The target is a LysM peptidoglycan-binding domain-containing protein from Clostridia.

Target sequence: MIIYIVQPGDTLGMIANRFNVTIQEIIEHNWVGTDMLIFPGQILFIPRDHKHTYGDIDGADPFSMLQPYIRQQVLYVVQRGDTLTAIARRFDSTVEGIVEASSLEGPGDVIYPGQVLRIPIIGFR

Starting binder: SPIYIEEYEGGVFMLEIDISERVRKKMQKKLQKKFLKFYKEVMSKNLSEEEFRKMLAKHSREAVAIIFKVLEEDAQ

The two are predicted to dock like this:
Amino acid sequence: MIIYIVQPGDTLGMIANRFNVTIQEIIEHNWVGTDMLIFPGQILFIPRDHKHTYGDIDGADPFSMLQPYIRQQVLYVVQRGDTLTAIARRFDSTVEGIVEASSLEGPGDVIYPGQVLRIPIIGFR
Amino acid sequence: SPIYIEEYEGGVFMLEIDISERVRKKMQKKLQKKFLKFYKEVMSKNLSEEEFRKMLAKHSREAVAIIFKVLEEDAQ
């Protein structure tokens, strides 16, 4: 059993890859709810010696490639010099997704160092 | 049972540990409570990056202290 403390910029995908486990295995051992939210300082219990599988699409449902979905949400603390565009690019997200998830006024809304944003990480089925 | 502690970027700890399901559930409940307290404190403040990293480092050390306290209690 690995006990891991979530770091700034972590995603479940990055953590699962590092410890050679699936995102599902992490979710099953922790209270990562249906919103897939993790936050820096969150403590994850990660089982070891499990099969490694990211996004199991082998023999996939024919509709899995047709619709985007939120794979995960990350809480991100805005840094000095950040822009929504740069943050969206860093996390493979969208400005529109961040605006909606973080309840901002719009894509031109001002963000401040220390502000917490919800970053939806987009997957496709 | 061996305990492996690694510190990497941001002064954060990773532990590899062999514990029973009973001990894991007890430890996890305490750590969840600790994290929720930390999360609420962070969300109530307008922190600089430096202030956030200092709070995160302190929280991480306290979380590790809880882990070892639970292990010590279970060993008795």

All structures and effects described here are predicted by computer, and none has been measured in an experiment.

## Step 1: E16F and A63G

Problem: How does the starting binder respond to E16F in its second strand and A63G in its second helix?

Solution: Predicted affinity is lower. Binder E16 forms a salt bridge with target R48, which F16 trades for packing against target H50 and T53. Binder A63 grazes target I5 and I43, whereas G63 has no steady contact and may loosen the helix. Either edit could be responsible, and the starting binder remains the parent sequence.

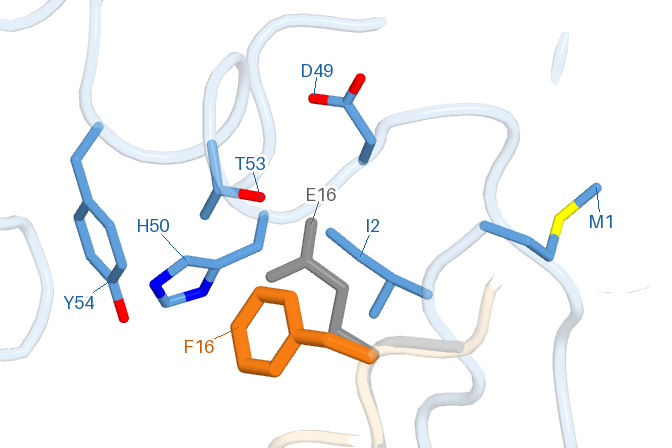
E16F near target I2, H50 and T53, with the old side chain gray, the new one orange and target residues blue. In every panel, a dashed line is a polar contact in that particular model; only those that persist from model to model count as bonds in the text.

## Step 2: E6F and E16D

Problem: What happens with E6F in the binder's first strand, together with E16D?

Solution: The pair is predicted to improve binding and enters the parent sequence. Binder E6 has no lasting contact, but F6 lies against target Y54, I70, Q72 and F124. Binder D16 keeps the salt bridge to target R48 and adds contact with Y54. Covering this largely hydrophobic patch plausibly helps, though neither edit is tested alone.

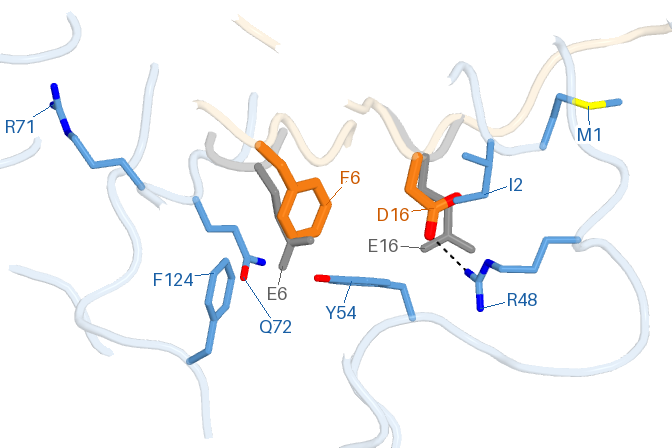
E6F and E16D with target I2, R48, Y54, Q72 and F124.

## Step 3: L31Q and F68H

Problem: What comes of more polar residues in the binder's two helices, L31Q and F68H?

Solution: Predicted binding is reduced, so both are dropped. Binder L31 touches target I43 and F45, while Q31 reaches only I43. Binder H68 hydrogen-bonds to the backbone of target V116 but gives up the phenylalanine's contact with target L75. The new bond probably cannot repay the lost hydrophobic packing.

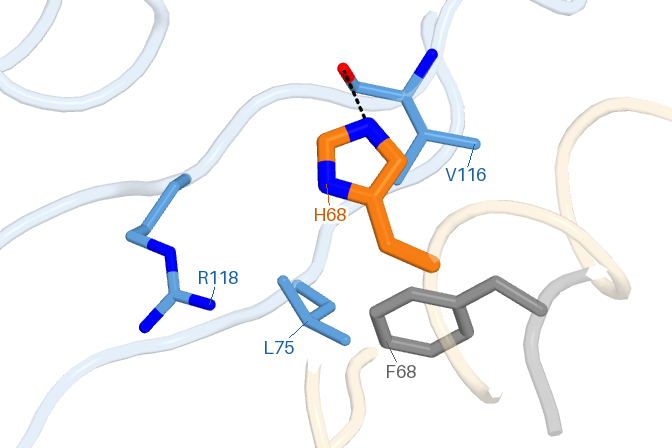
F68H beside target L75 and V116.

## Step 4: F13Y and I17K

Problem: How does the binder's second strand take F13Y and I17K?

Solution: These edits are predicted to impair binding and are not kept. Both positions retain their backbone hydrogen bonds. Binder Y13 exchanges target F63 and I70 for Y4 and L66, and binder K17 loses the isoleucine's packing on target I3. A charge may be poorly suited to that nonpolar neighbor.

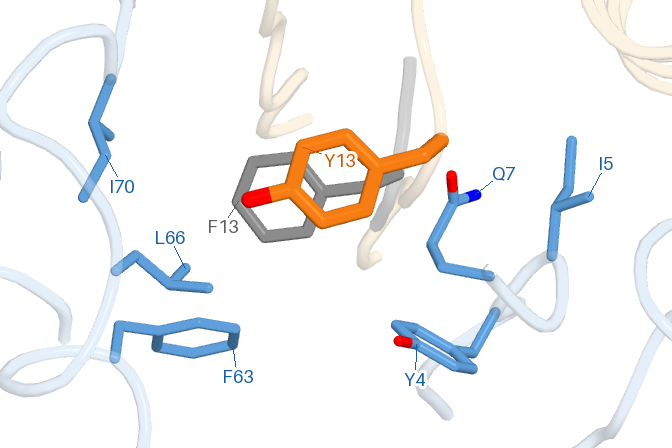
F13Y among target Y4, Q7, F63, L66 and I70.

## Step 5: L15Q and L31M

Problem: What follows from L15Q in the binder's second strand and L31M in its first helix?

Solution: Predicted affinity is much lower, and the parent sequence stands. Binder L15 pairs with the backbone of target I3 and packs against its side chain, but Q15 merely brushes target M1 and I2. Binder M31 loses target F45. The binder shifts position and its F13 no longer bonds to target I5, suggesting disrupted strand pairing.

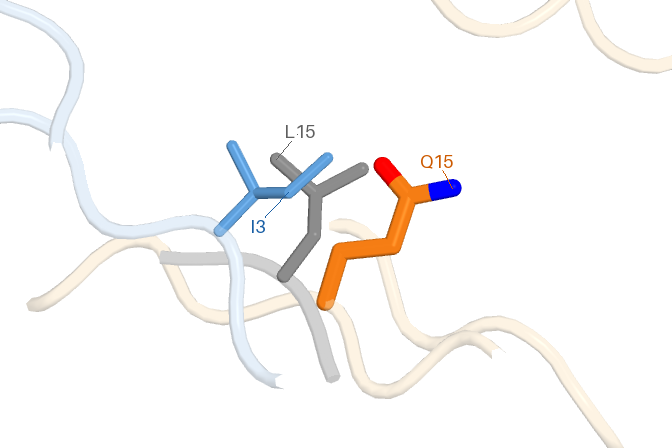
L15Q next to target I3.

## Step 6: E7D and L56R

Problem: What is the effect of E7D in the binder's first strand with L56R in its second helix?

Solution: The combination is predicted to diminish binding sharply and is discarded. Binder D7 loses the backbone hydrogen bond that E7 makes with target R71, and neighboring binder residues lose packing on target V74 and L75. Binder R56 keeps target P8 and adds P40. Aspartate is a poor strand former, which may explain the damage, although the arginine could contribute.

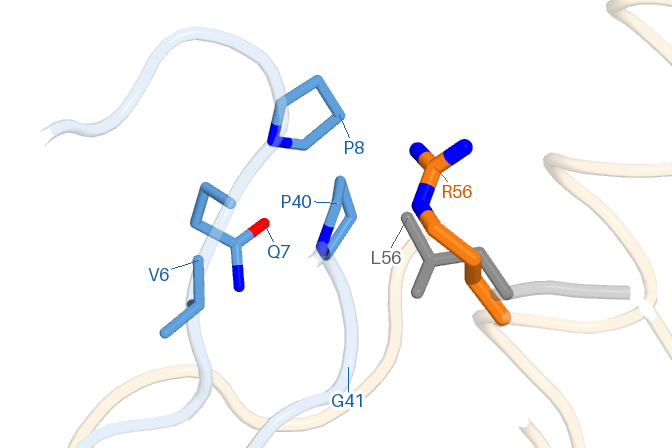
L56R near target P8 and P40.

## Step 7: Q28M and Q32M

Problem: What do Q28M and Q32M do on the binder's first helix?

Solution: Predicted binding is essentially unchanged, and the parent sequence keeps its glutamines. Binder Q28 hydrogen-bonds to target H29 and N30, whereas M28 packs against N30 and W31. Both touch target F45, and binder position 32 stays on target W31. Packing seems to make up for the lost bonds.

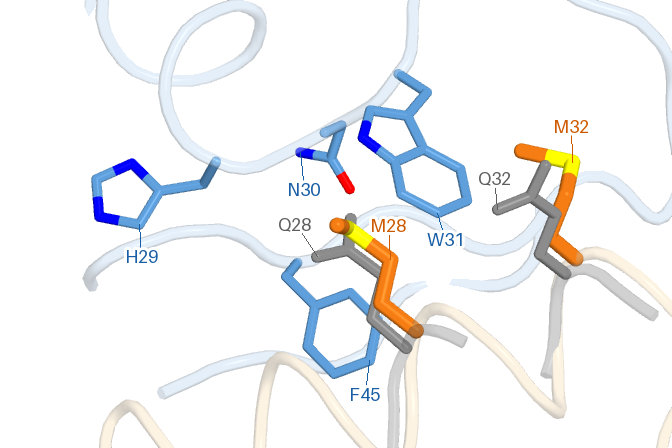
Q28M and Q32M with target H29, N30, W31 and F45.

## Step 8: I5V and E7Q

Problem: How does the binder's first strand fare with I5V and E7Q?

Solution: They are predicted to be harmless but bring no gain, so neither is adopted here. Binder V5 preserves the backbone bond to target Q73 and the packing on L75. Binder Q7, unlike D7, preserves the backbone bond to target R71. Pairing therefore appears not to need a negative charge there.

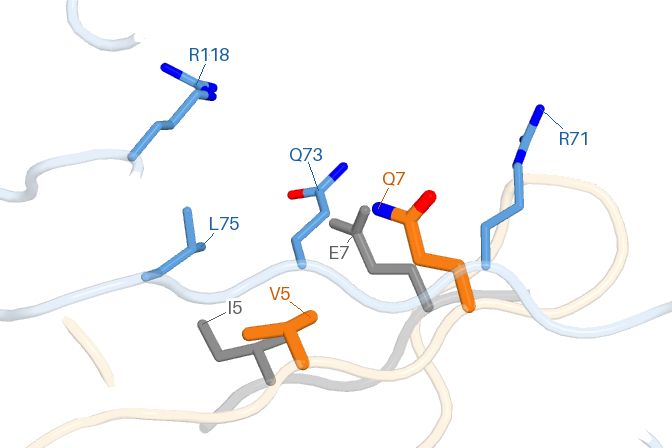
I5V and E7Q alongside target R71, Q73 and L75.

## Step 9: F13M and I17W

Problem: What results from F13M and I17W in the binder's second strand?

Solution: Predicted affinity is lower, and the edits are set aside. Binder positions 13 and 17 lose their backbone bonds to target I5 and M1, respectively, and retain only glancing contacts. The bulky tryptophan may pry the strands apart, but its effect cannot be separated from the methionine's.

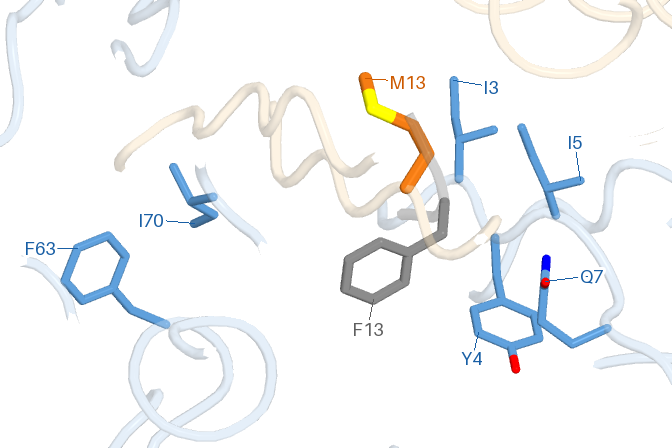
F13M near target I3, Y4, I5 and F63.

## Step 10: F13D and D16F

Problem: What if binder positions 13 and 16 swap residues, through F13D and D16F?

Solution: Predicted binding is about the same, so the swap is not retained. Binder D13 leaves target F63 and I70 but keeps its backbone bond and forms a salt bridge with target R18. Binder F16 gives up the bridge to target R48 and gains packing on I57 and P62. Gains and losses may cancel.

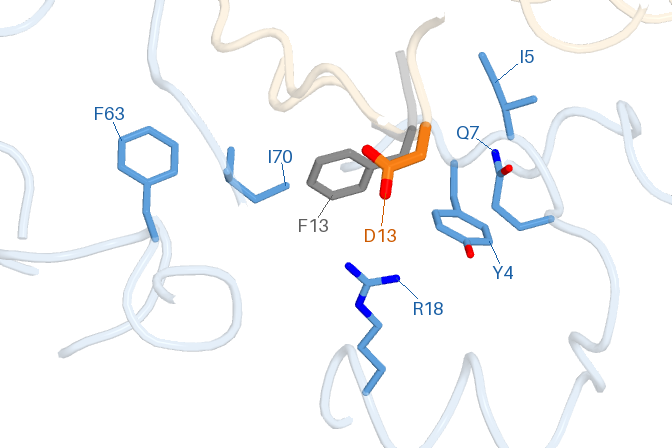
F13D with target I5, Q7, R18 and F63.

## Step 11: P2L and F13L

Problem: How do P2L, near the binder's N-terminus, and F13L affect the design?

Solution: The two leucines are predicted to boost binding and join the parent sequence. Binder P2 hardly reaches the target, while L2 nestles against target V74, F91, I119 and I121. Binder L13 keeps its backbone bond and its contacts with target Q7 and F63, trading I70 for Y4. Filling the hydrophobic site at position 2 is a likely, though unisolated, source of the gain.

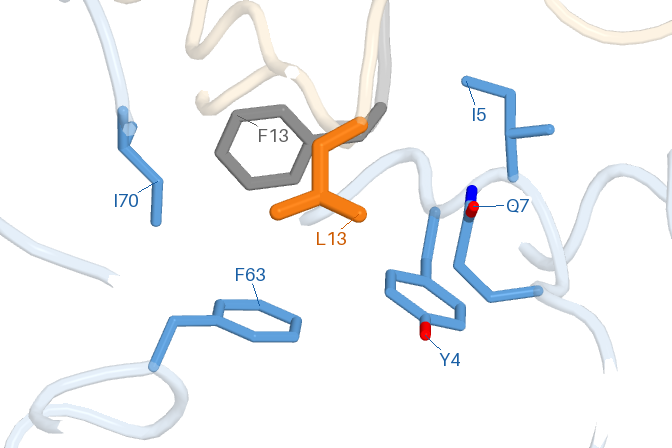
F13L among target Y4, I5, Q7, F63 and I70.

## Step 12: F6P and D16L

Problem: What happens with one edit in each binder strand, F6P and D16L?

Solution: The pair is predicted to be very harmful and is rejected. Binder P6 loses target Y54, I70 and Q72, and binder L16 loses the polar bonds to target R48 and Y54. Binder I3 also stops pairing with target L75. Proline lacks a backbone NH and distorts strands, making it the likelier cause.

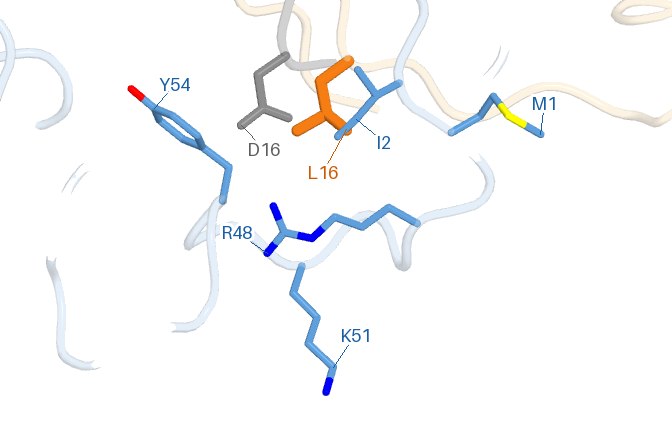
D16L near target I2, R48 and Y54.

## Step 13: L31F and F38G

Problem: How does the binder's first helix respond to L31F and F38G?

Solution: Predicted affinity holds roughly level, and the parent sequence stays. Binder F31 covers target I43 and F45 as leucine does, while binder G38 gives up contact with target G41. That contact may matter little, or the larger residue at 31 may compensate.

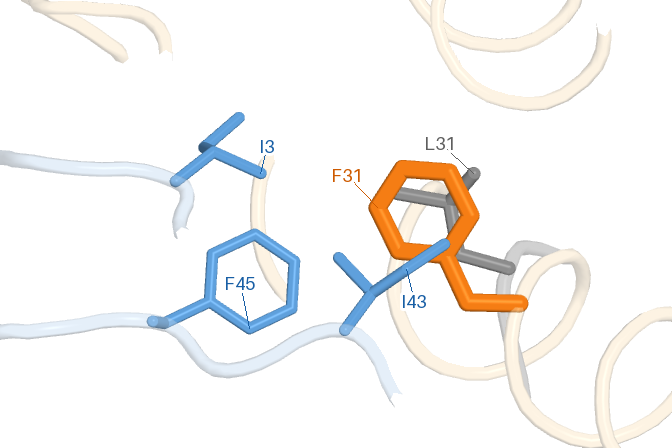
L31F against target I43 and F45.

## Step 14: R24K and M27L

Problem: What do R24K and M27L change in the same binder helix?

Solution: Predicted binding is effectively unchanged, and neither is carried forward. Binder K24 still touches target M1 and F45, and binder L27 still touches target F45. A hydrogen bond from the lysine to target H29 appears as one from binder Q28 to target N30 disappears, possibly an even trade.

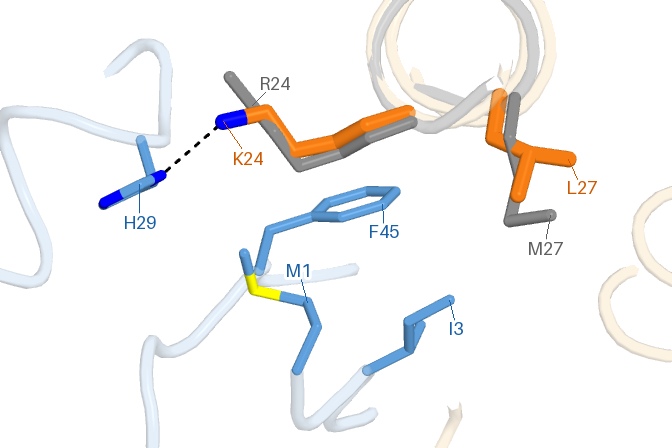
R24K and M27L with target M1, H29 and F45.

## Step 15: S1G and I5V

Problem: What comes of S1G at the binder's N-terminus, combined with I5V?

Solution: Predicted binding is improved, and both pass into the parent sequence. Binder G1, like serine, only skims target L75, Y76 and R90. Binder V5 keeps its backbone bond to target Q73 but no longer packs on L75. These contacts do not explain the gain.

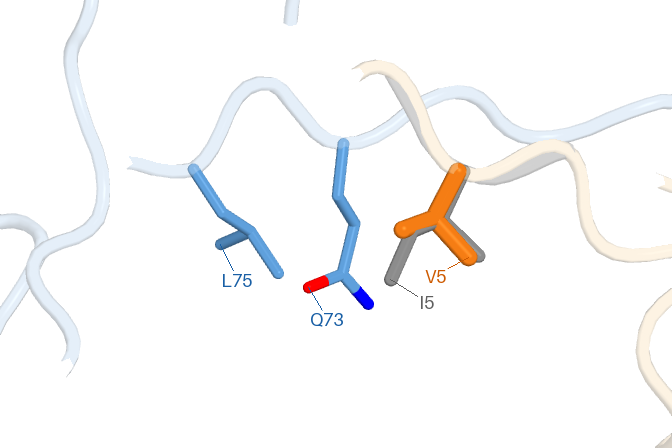
I5V beside target Q73 and L75.

## Step 16: L15M and D16V

Problem: How do L15M and D16V play out in the binder's second strand?

Solution: The edits are predicted to be neutral and are left out. Binder M15 keeps the backbone bond to target I3 but loses side-chain packing there. Binder D16, which in this parent sequence only packs on target I2, gives way to a valine touching target Y54. Preserved strand pairing may explain the tolerance.

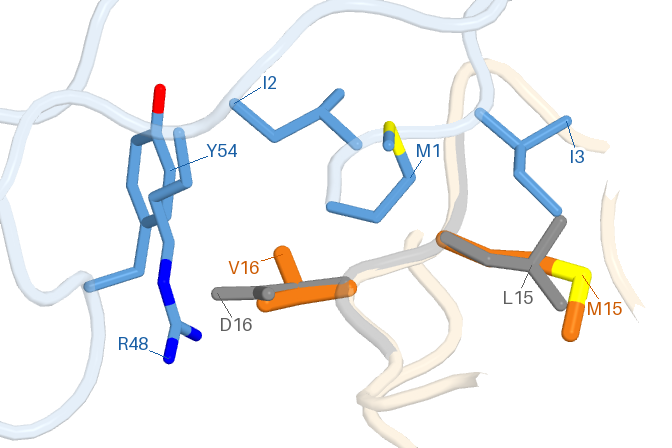
L15M and D16V with target I2, I3 and Y54.

## Step 17: F6Y and I17M

Problem: What is the effect of F6Y and I17M in the binder's strands?

Solution: Predicted affinity is much the same, so the parent sequence is retained. Binder Y6 still packs on target I70 and Q72 and adds a hydrogen bond to H52, without evident benefit. Binder M17 reproduces the isoleucine's backbone bond to target M1 and packing on I3.

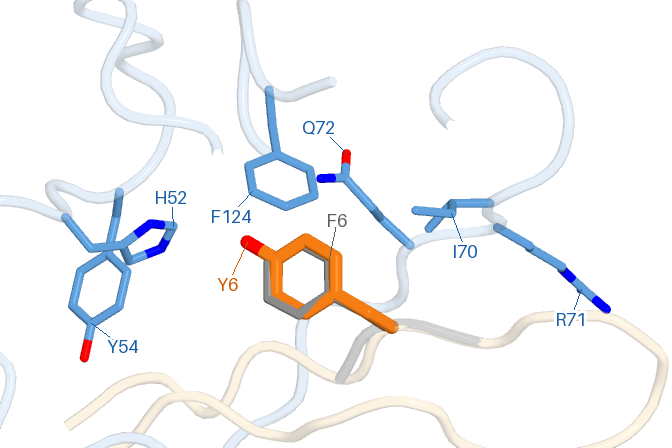
F6Y near target H52, I70 and Q72.

## What the predictions favor

The best design comes from step 15 and carries S1G, P2L, I5V, E6F, F13L and E16D. Its predicted affinity is far higher than that of the starting binder, and its interface is modelled with confidence.

Final binder: GLIYVFEYEGGVLMLDIDISERVRKKMQKKLQKKFLKFYKEVMSKNLSEEEFRKMLAKHSREAVAIIFKVLEEDAQ

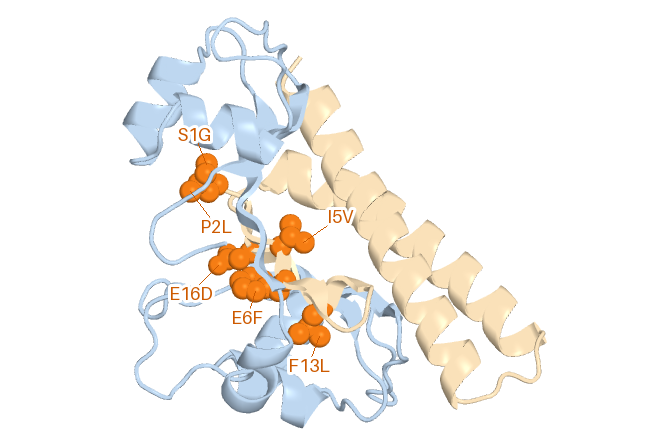
The final complex, with the target pale blue, the binder pale orange and side chains that differ from the start shown as orange spheres.

The predictions favor intact backbone pairing along two target strands. Binder positions 3, 5 and 7 pair with target L75, Q73 and R71, and binder positions 13, 15 and 17 with target I5, I3 and M1. Every large predicted loss involves breaking some of these bonds.

Around this framework, the models favor leucine at binder position 2, against target V74, F91 and I119, and an aromatic ring at 6, against target I70 and Q72. Leucine suits binder position 13, and medium-sized nonpolar side chains suit 15 and 17. Binder position 16 accepts several kinds of residue, so its salt bridge appears dispensable.

On the binder's helices, leucine or phenylalanine at 31 covers target I43 and F45, and phenylalanine at 68 rests on target L75, V77 and V116. Binder positions 24, 27, 28 and 32 tolerate the alternatives tried.

The clearest things to avoid in the binder are proline at 6, aspartate at 7 and glutamine at 15, followed by lysine or tryptophan at 17 and polar residues at 31 or 68. Each is tested alongside another edit, so these cautions remain inferences from the predictions.